# Side-chain substitutions in a minibinder against a VapC family toxin

The binding site on this type II toxin-antitoxin system VapC family toxin, from a Candidatus Pacearchaeota archaeon, posed a problem of mixed chemistry. Its helices presented aliphatic and aromatic side chains among lysines and other polar groups, so a binder had to cover nonpolar surface while leaving charges access to water or a partner. All structures and outcomes described here were computed, and none was measured.

Target sequence: MEIEMVFLDSSFIISYINKRDNNHNLALKIMAKILSGNYGRICLSDYVFSECATIFFKIFKDIKKTEIICRKLKEDMSFYIDKDIFEETFEIFIEQKNTKLSFVDCSIITLMRKNNINYLATFDKDFNEIDGIKVVS

Starting minibinder, 85 residues: MNEYIEKLWEIVESLLESNKDADLEYVPSQVMWVIVYLLANFDPDPDENLDKVNKIFAEAKSIEELGEGMKEFFEDFDKEMEAKQ

Predicted starting complex, target first:
């Protein structure tokens, strides 16, 4: 009944697609595991999409290449930040104590908790401090 | 074969094996994660090769046929991209 999902953040997606990224080789290994079904179906949000679209246009300077990437991202974009998720995200963001997570990162926490998603592909080590999140490696 | 293209084919080969019992509609979605990487990094004019991949997805009637089509695509892509360098 419940479908297992793995959430991808922007840092992971960028490292996977940009072969010049410092984490690219590690991202390839992790993505191979994800695509083999180890963590369920890939998901992401409109916030993650927005960051990725902006950055990939900067990286490739090619709207056609950016479009091809973006169309795939949209296919796996299961979540939208609505007002309720936004307000919960703001509380997580302002109450963080030992982490320096961005607002977008905090929205990932909100979405994962609300939807019972346990796996996150990210290179931000601050997520290791968040209860209920298993960083894929 | 280019080392990156070979690595990407190995990822596709592994995901096909791991998902050999999966829904034929789902597996192309996963392969596309590899294809978008390939086209973004190695193809200066990707529309033609994207069309080839989508045709393979549409015509394959089994995971095995999908794998055969993808193997041929990767082999042809490697040769094509060397010719354009």
């Amino acid at each position: 009944m419940e479908i297992e999902m793995v959430f991808l953040d922007s840092s992971f997606i960028i490292s996977y697609i940009n072969k010049r990224d410092n984490n690219h080789n590690l991202a390839l290994k992790i993505m191979a595991k994800i695509l083999s079904g180890n963590y369920g179906r890939i998901c992401l949000s409109d916030y993650v999409f927005s960051e990725c679209a902006t950055i990939f246009f900067k990286i490739f300077k090619d709207i056609k290449k950016t479009e091809i990437i973006c169309r795939k991202l949209k296919e796996d974009m299961s979540f939208y930040i609505d007002k309720d998720i936004f307000e919960e995200t703001f509380e997580i963001f302002i109450e963080q104590k030992n982490t320096k997570l961005s607002f977008v990162d905090c929205s990932i926490i909100t979405l994962m908790r609300k939807n019972n998603i346990n796996y996150l592909a990210t290179f931000d080590k601050d997520f290791n401090e968040i209860d209920g999140i298993k960083v894929v490696s | 074969m280019n080392e990156y293209i070979e690595k990407l084919w190995e990822i596709v080969e592994s995901l096909l094996e791991s998902n050999k019992d999966a829904d034929l509609e789902y597996v192309p979605s996963q392969v596309m994660w590899v294809i978008v990487y390939l086209l973004a990094n190695f193809d200066p004019d990707p529309d033609e090769n994207l069309d080839k991949v989508n045709k393979i997805f549409a015509e394959a009637k089994s995971i095995e046929e999908l794998g055969e089509g993808m193997k041929e695509f990767f082999e042809d892509f490697d040769k094509e991209m060397e010719a354009k360098q």

The binder's second helix supplied most of the starting interface, flanked by the first and third. Each variant was built on the best design so far and compared with it.

## K7R + L8H

With K7R + L8H, the ranking was essentially unchanged. In the binder's first helix, Arg7 hydrogen-bonded to target Asn25, where lysine had lacked a stable partner, and His8 rested against target Leu28, which leucine had only grazed. The added contacts brought no evident benefit, and neither substitution was kept.

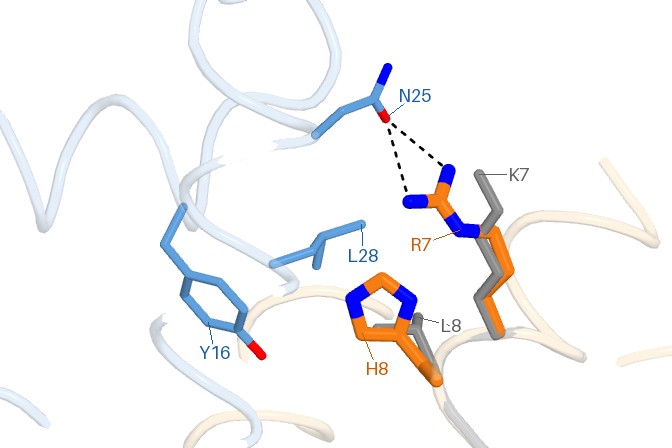
L8H and K7R near target Tyr16, Asn25 and Leu28, with old side chains gray, new ones orange and target residues blue. In every panel, a dashed line is a polar contact in that particular model; the text goes by what most predictions agree on, which may be fewer bonds.

## A40E + F42Y

The A40E + F42Y variant ranked lower and was discarded. In the second helix, Ala40 had fitted against target Phe60 and Ile69. Glutamate reached target Ile17 and Ile68 too, but probably paid a price for bringing a charge into nonpolar surroundings. Binder Tyr42 also largely lost phenylalanine's contact with target Lys19, so either substitution could have contributed.

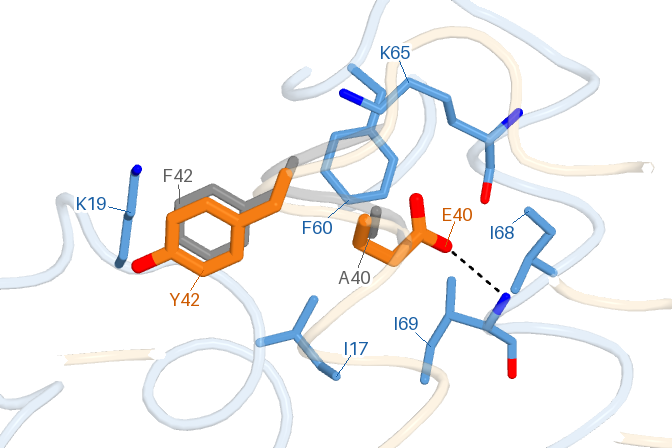
A40E and F42Y with target Ile17, Lys19, Phe60, Ile68 and Ile69.

## L8N + Y37W

L8N + Y37W also ranked below the starting design. Binder Trp37, in the second helix, preserved tyrosine's hydrogen bond to target His24 and added one to the backbone of target Tyr16, but lost contact with Lys19. Binder position 8 stayed peripheral. The bulkier ring or asparagine's weak helix propensity may have been responsible.

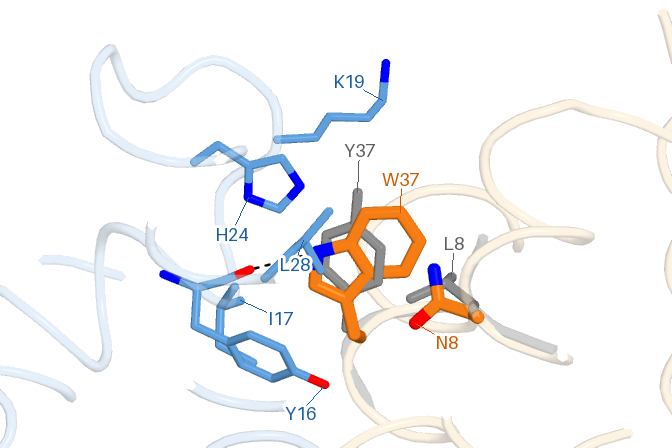
Y37W and L8N with target Tyr16, Ile17, Lys19, His24 and Leu28.

## L15N + W33Y

Combining L15N + W33Y lowered the ranking, and both were dropped. Binder Trp33 had occupied a largely hydrophobic pocket while hydrogen-bonding to target Asp76. Tyrosine kept that bond but lost packing against target Leu8, Tyr16 and Leu73, suggesting an underfilled pocket. Binder Asn15 stayed against target Leu35 and bonded to its backbone; its own effect could not be separated.

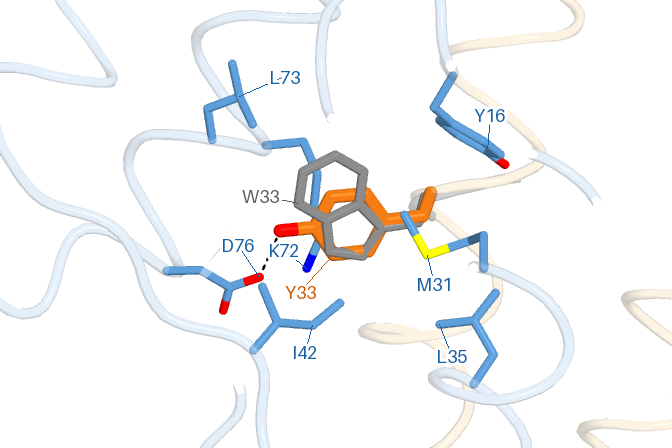
W33Y among target Tyr16, Met31, Leu35, Ile42, Leu73 and Asp76.

## I11V + S29A

The pair I11V + S29A ranked lower and was set aside. Binder Val11 still met target Ala32, though with a shorter side chain. In the second helix, Ala29 retained the backbone hydrogen bond to target Lys72 but lost the one made by serine's hydroxyl, a plausible cause of the decline.

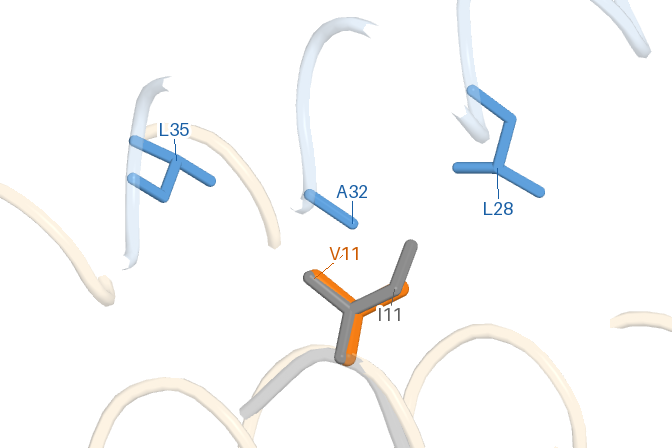
I11V beside target Leu28, Ala32 and Leu35.

## Y4D + S14Q

Y4D + S14Q ranked higher and became the best design so far. Near the binder's amino terminus, Tyr4 had leaned on target His24, whereas Asp4 formed a salt bridge with target Lys19. Further along the helix, Gln14 hydrogen-bonded to target Ser36, which the shorter serine had scarcely reached. Either polar pairing could have helped, and both substitutions were carried forward.

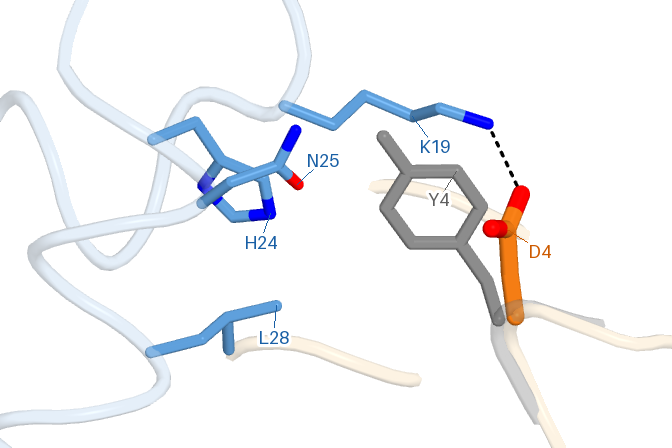
Y4D with target Lys19, His24, Asn25 and Leu28.

## V36A + A40S

Against this new reference, V36A + A40S ranked lower. Binder Val36 had covered target Ile68 and Lys72, while alanine merely brushed Ile68. Binder Ser40 remained against target Phe60 and Ile69 but lacked the backbone hydrogen bond to Lys65. Reduced packing and a hydroxyl in a nonpolar setting were both plausible costs.

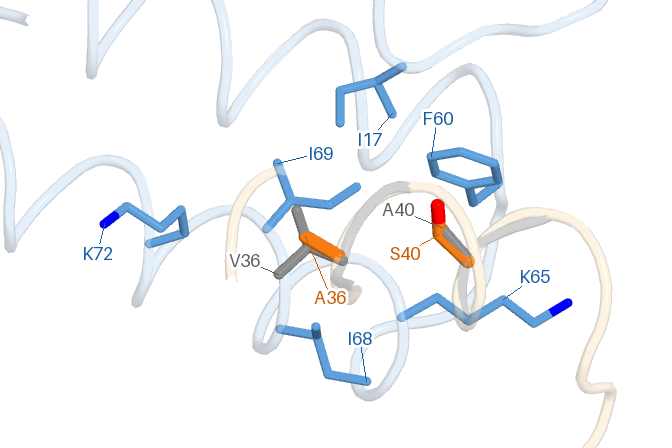
A40S and V36A with target Phe60, Lys65, Ile68, Ile69 and Lys72.

## L15W + N41V

The variant carrying L15W + N41V ranked far lower. Binder Asn41 had hydrogen-bonded to the backbone of target Ile17, which valine's side chain could not do. Binder Trp15 stayed on target Leu35 and bonded to its backbone, but neighboring Gln14 and Asn19 lost their hydrogen bonds to the target. The pair may thus have disturbed both helices, and it was rejected.

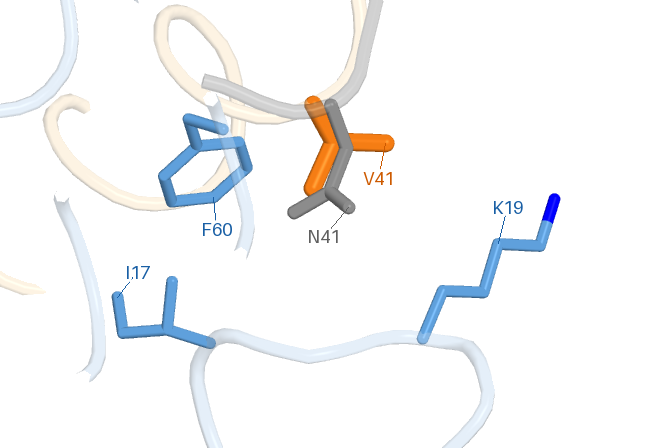
N41V near target Ile17, Lys19 and Phe60.

## S18A + Y37F

S18A + Y37F left the ranking about level and was not adopted. Binder Ala18 touched target Ser36 as serine had, although binder Gln14 lost its bond there. Binder Phe37 reproduced tyrosine's packing without the hydrogen bond to target His24, suggesting that the hydroxyl was dispensable.

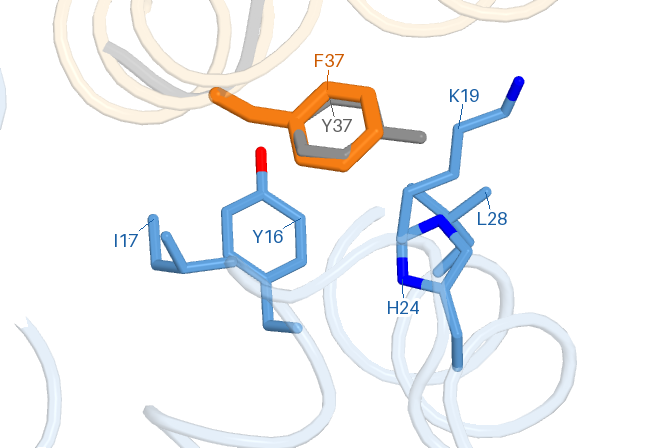
Y37F with target Tyr16, Ile17, Lys19 and His24.

## N19D + P46W

A lower ranking followed N19D + P46W, so neither was retained. Binder Asp19 could not replace asparagine as a hydrogen-bond donor to the backbone of target Leu35. In the third helix, Trp46 lay against target Lys65 and Ile68, where proline had met Lys64 and Ile68. New contacts elsewhere, including a salt bridge from binder Asp23 to target Arg41, apparently did not compensate.

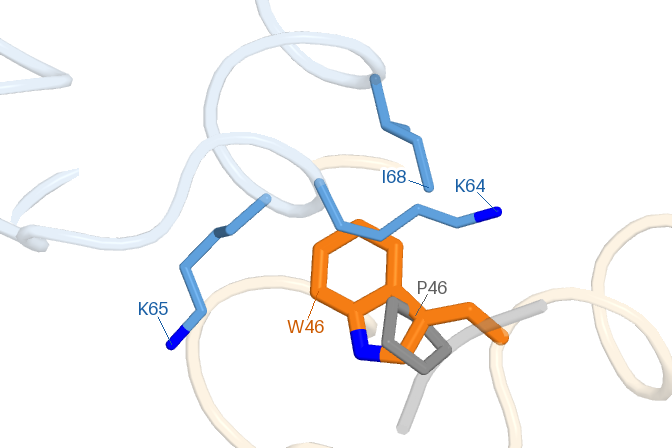
P46W beside target Lys64, Lys65 and Ile68.

## L39M + A40N

L39M + A40N ranked below the best design so far. Binder Met39 lost leucine's marginal contact with target Lys65. Binder Asn40 still met target Phe60 but gave up Ile69 and the backbone bond to Lys65. Every polar replacement of Ala40 had accompanied a decline, suggesting a preference for a small nonpolar residue, although none was tested alone.

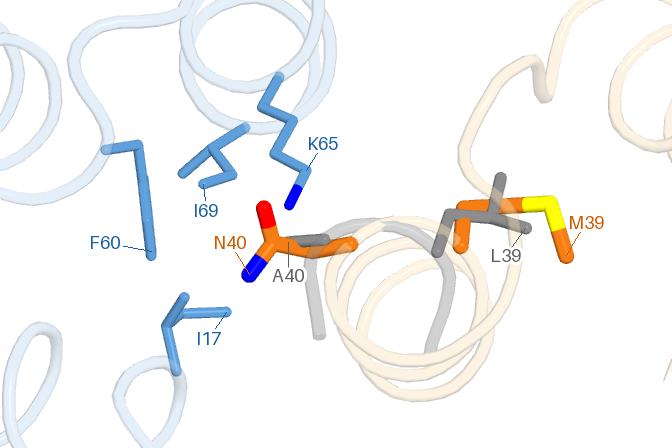
A40N and L39M with target Ile17, Phe60, Lys65 and Ile69.

## L15A + Y37M

With L15A + Y37M the design ranked higher, and both substitutions were carried forward. Binder Ala15 still reached target Leu35. Binder Met37 lay against target Tyr16, Ile17 and His24, without tyrosine's hydrogen bond or its contact with Lys19. The contacts alone did not explain the gain; flexible methionine may have fitted more comfortably, or alanine may have favored the helix.

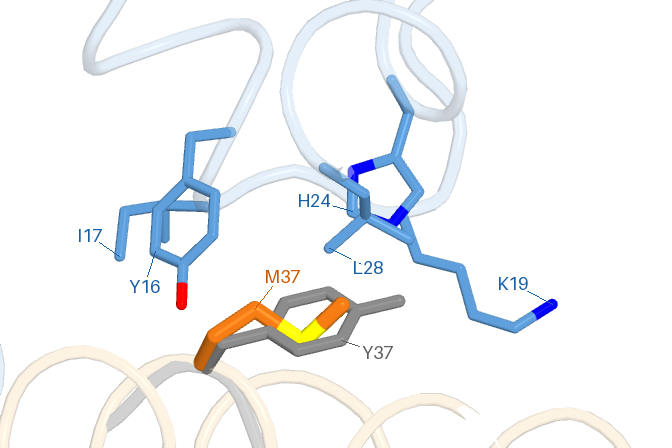
Y37M among target Tyr16, Ile17, Lys19 and His24.

## Q30N + A58G

Q30N + A58G made no appreciable difference to the ranking and was not kept. Binder Gln30 by now only rested against target Leu35, and asparagine added a hydrogen bond to that residue's backbone. Binder position 58 had no lasting target contact before or after, though a helix-weakening glycine could have masked a benefit.

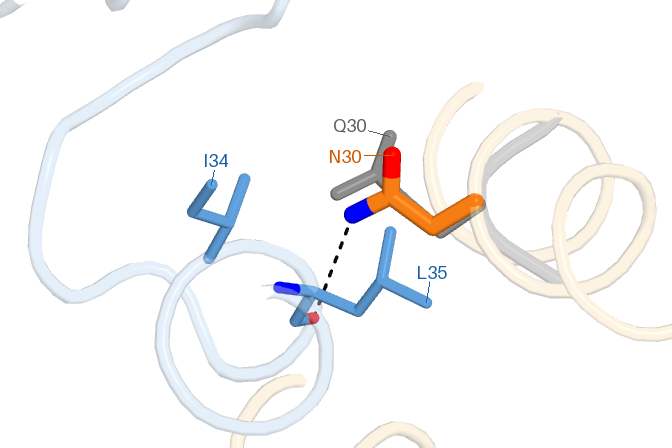
Q30N beside target Ile34 and Leu35.

## Q30N + P46E

The combination Q30N + P46E ranked lower. Binder Asn30 again bonded to target Leu35. Binder Glu46 kept proline's contact with target Ile68 and added Lys64, but approached the like-charged target Asp62, while binder Asp4 lost its salt bridge. Since Q30N had been tolerated in the preceding variant, P46E was the likelier cause.

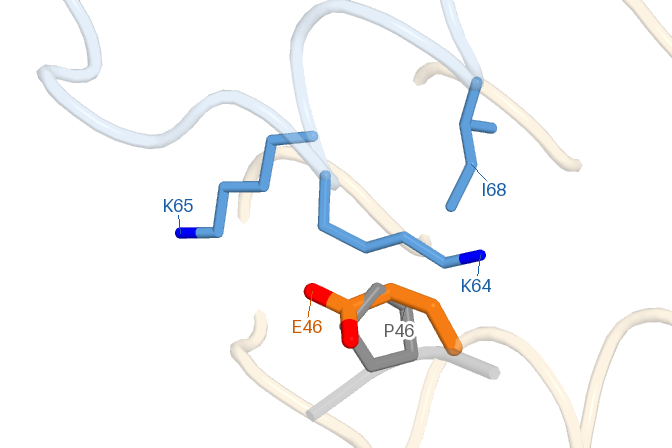
P46E with target Lys64, Lys65 and Ile68.

## P46E + I56T

P46E + I56T ranked far below the best design so far. Here binder Glu46 made no persistent target contact, forfeiting proline's packing against target Ile68. Binder position 56 was outside the interface with either residue. Threonine may have weakened the binder's own fold, but the contacts did not account for the size of the drop.

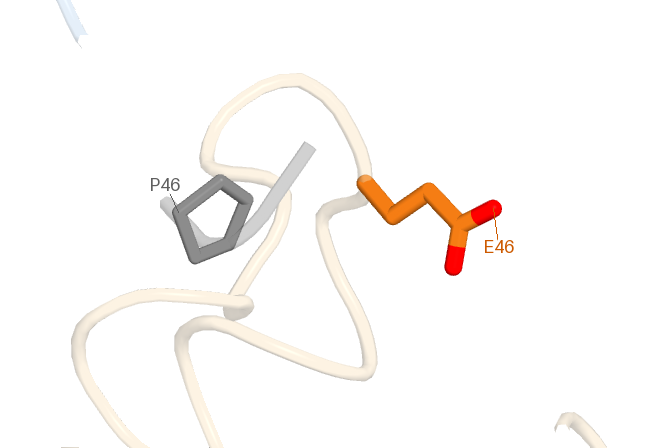
P46E, with the old binder superimposed on the new pose and no target residue near enough to draw.

## I35V + P46E

The ranking was also lower for I35V + P46E. Neither isoleucine nor valine at binder position 35 engaged the target, and Glu46 again lost contact with target Ile68. Declines with three different partner substitutions pointed to P46E, perhaps through loss of proline's compact, rigid ring. Pro46 stayed.

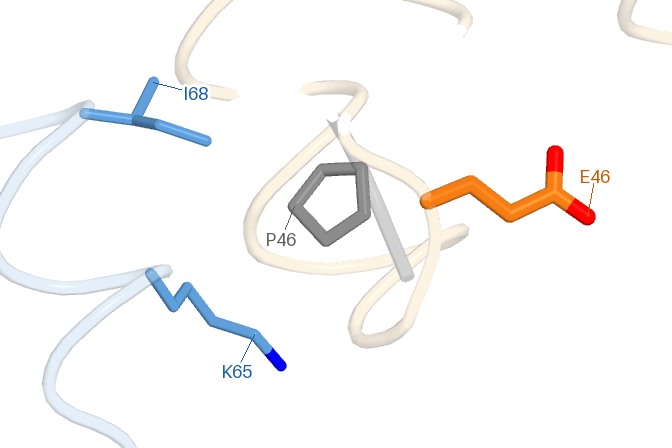
P46E near target Lys65 and Ile68.

## A15I + F42E

A15I + F42E ranked on a par with the best design so far and was not adopted. Binder Ile15 met target Leu35 as alanine had. Binder Glu42 kept phenylalanine's contact with target Lys19 and added a salt bridge, but the bridge from binder Asp4 disappeared. The lysine appeared simply to have exchanged partners.

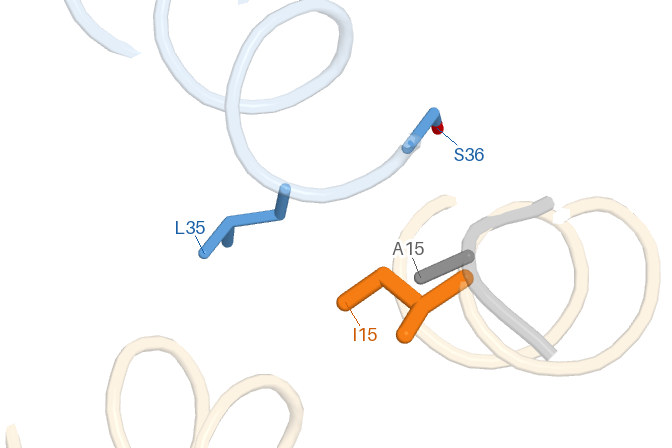
A15I beside target Leu35 and Ser36.

## Y4D + S14Q + L15A + Y37M

The best design overall carried Y4D + S14Q + L15A + Y37M. It ranked far higher than the start, and its interface was predicted with confidence.

Final sequence: MNEDIEKLWEIVEQALESNKDADLEYVPSQVMWVIVMLLANFDPDPDENLDKVNKIFAEAKSIEELGEGMKEFFEDFDKEMEAKQ

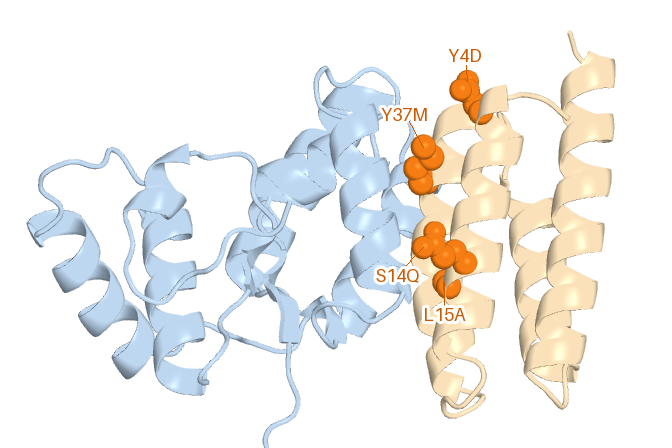
The final complex, with the target pale blue, the binder pale orange and side chains that differ from the start as orange spheres.

## What the target wanted from a binder

Because substitutions came in pairs, preferences at single positions remained inferences. On the binder's second helix, the predictions favored a large Trp33 filling the pocket beside target Asp76, a nonpolar Val36, and a small Ala40 against target Phe60 and Ile69. Binder position 37 suited a hydrophobic side chain without needing a hydroxyl, and methionine featured in the best design. Binder Asn19 and Asn41 supplied hydrogen bonds to the target backbone, and Ser29 bonded to target Lys72.

At the edges, the predictions favored binder Pro46 against target Ile68 and an acidic partner for target Lys19, with no evident gain from a second. Alanine sufficed at binder position 15, while Gln14's hydrogen bond did not persist in the final model. The predictions argued against polar residues at binder position 40, smaller side chains at 33 and 36, tryptophan at 15 or 37, replacing Pro46, and removing the hydrogen-bond donors at 19, 29 and 41.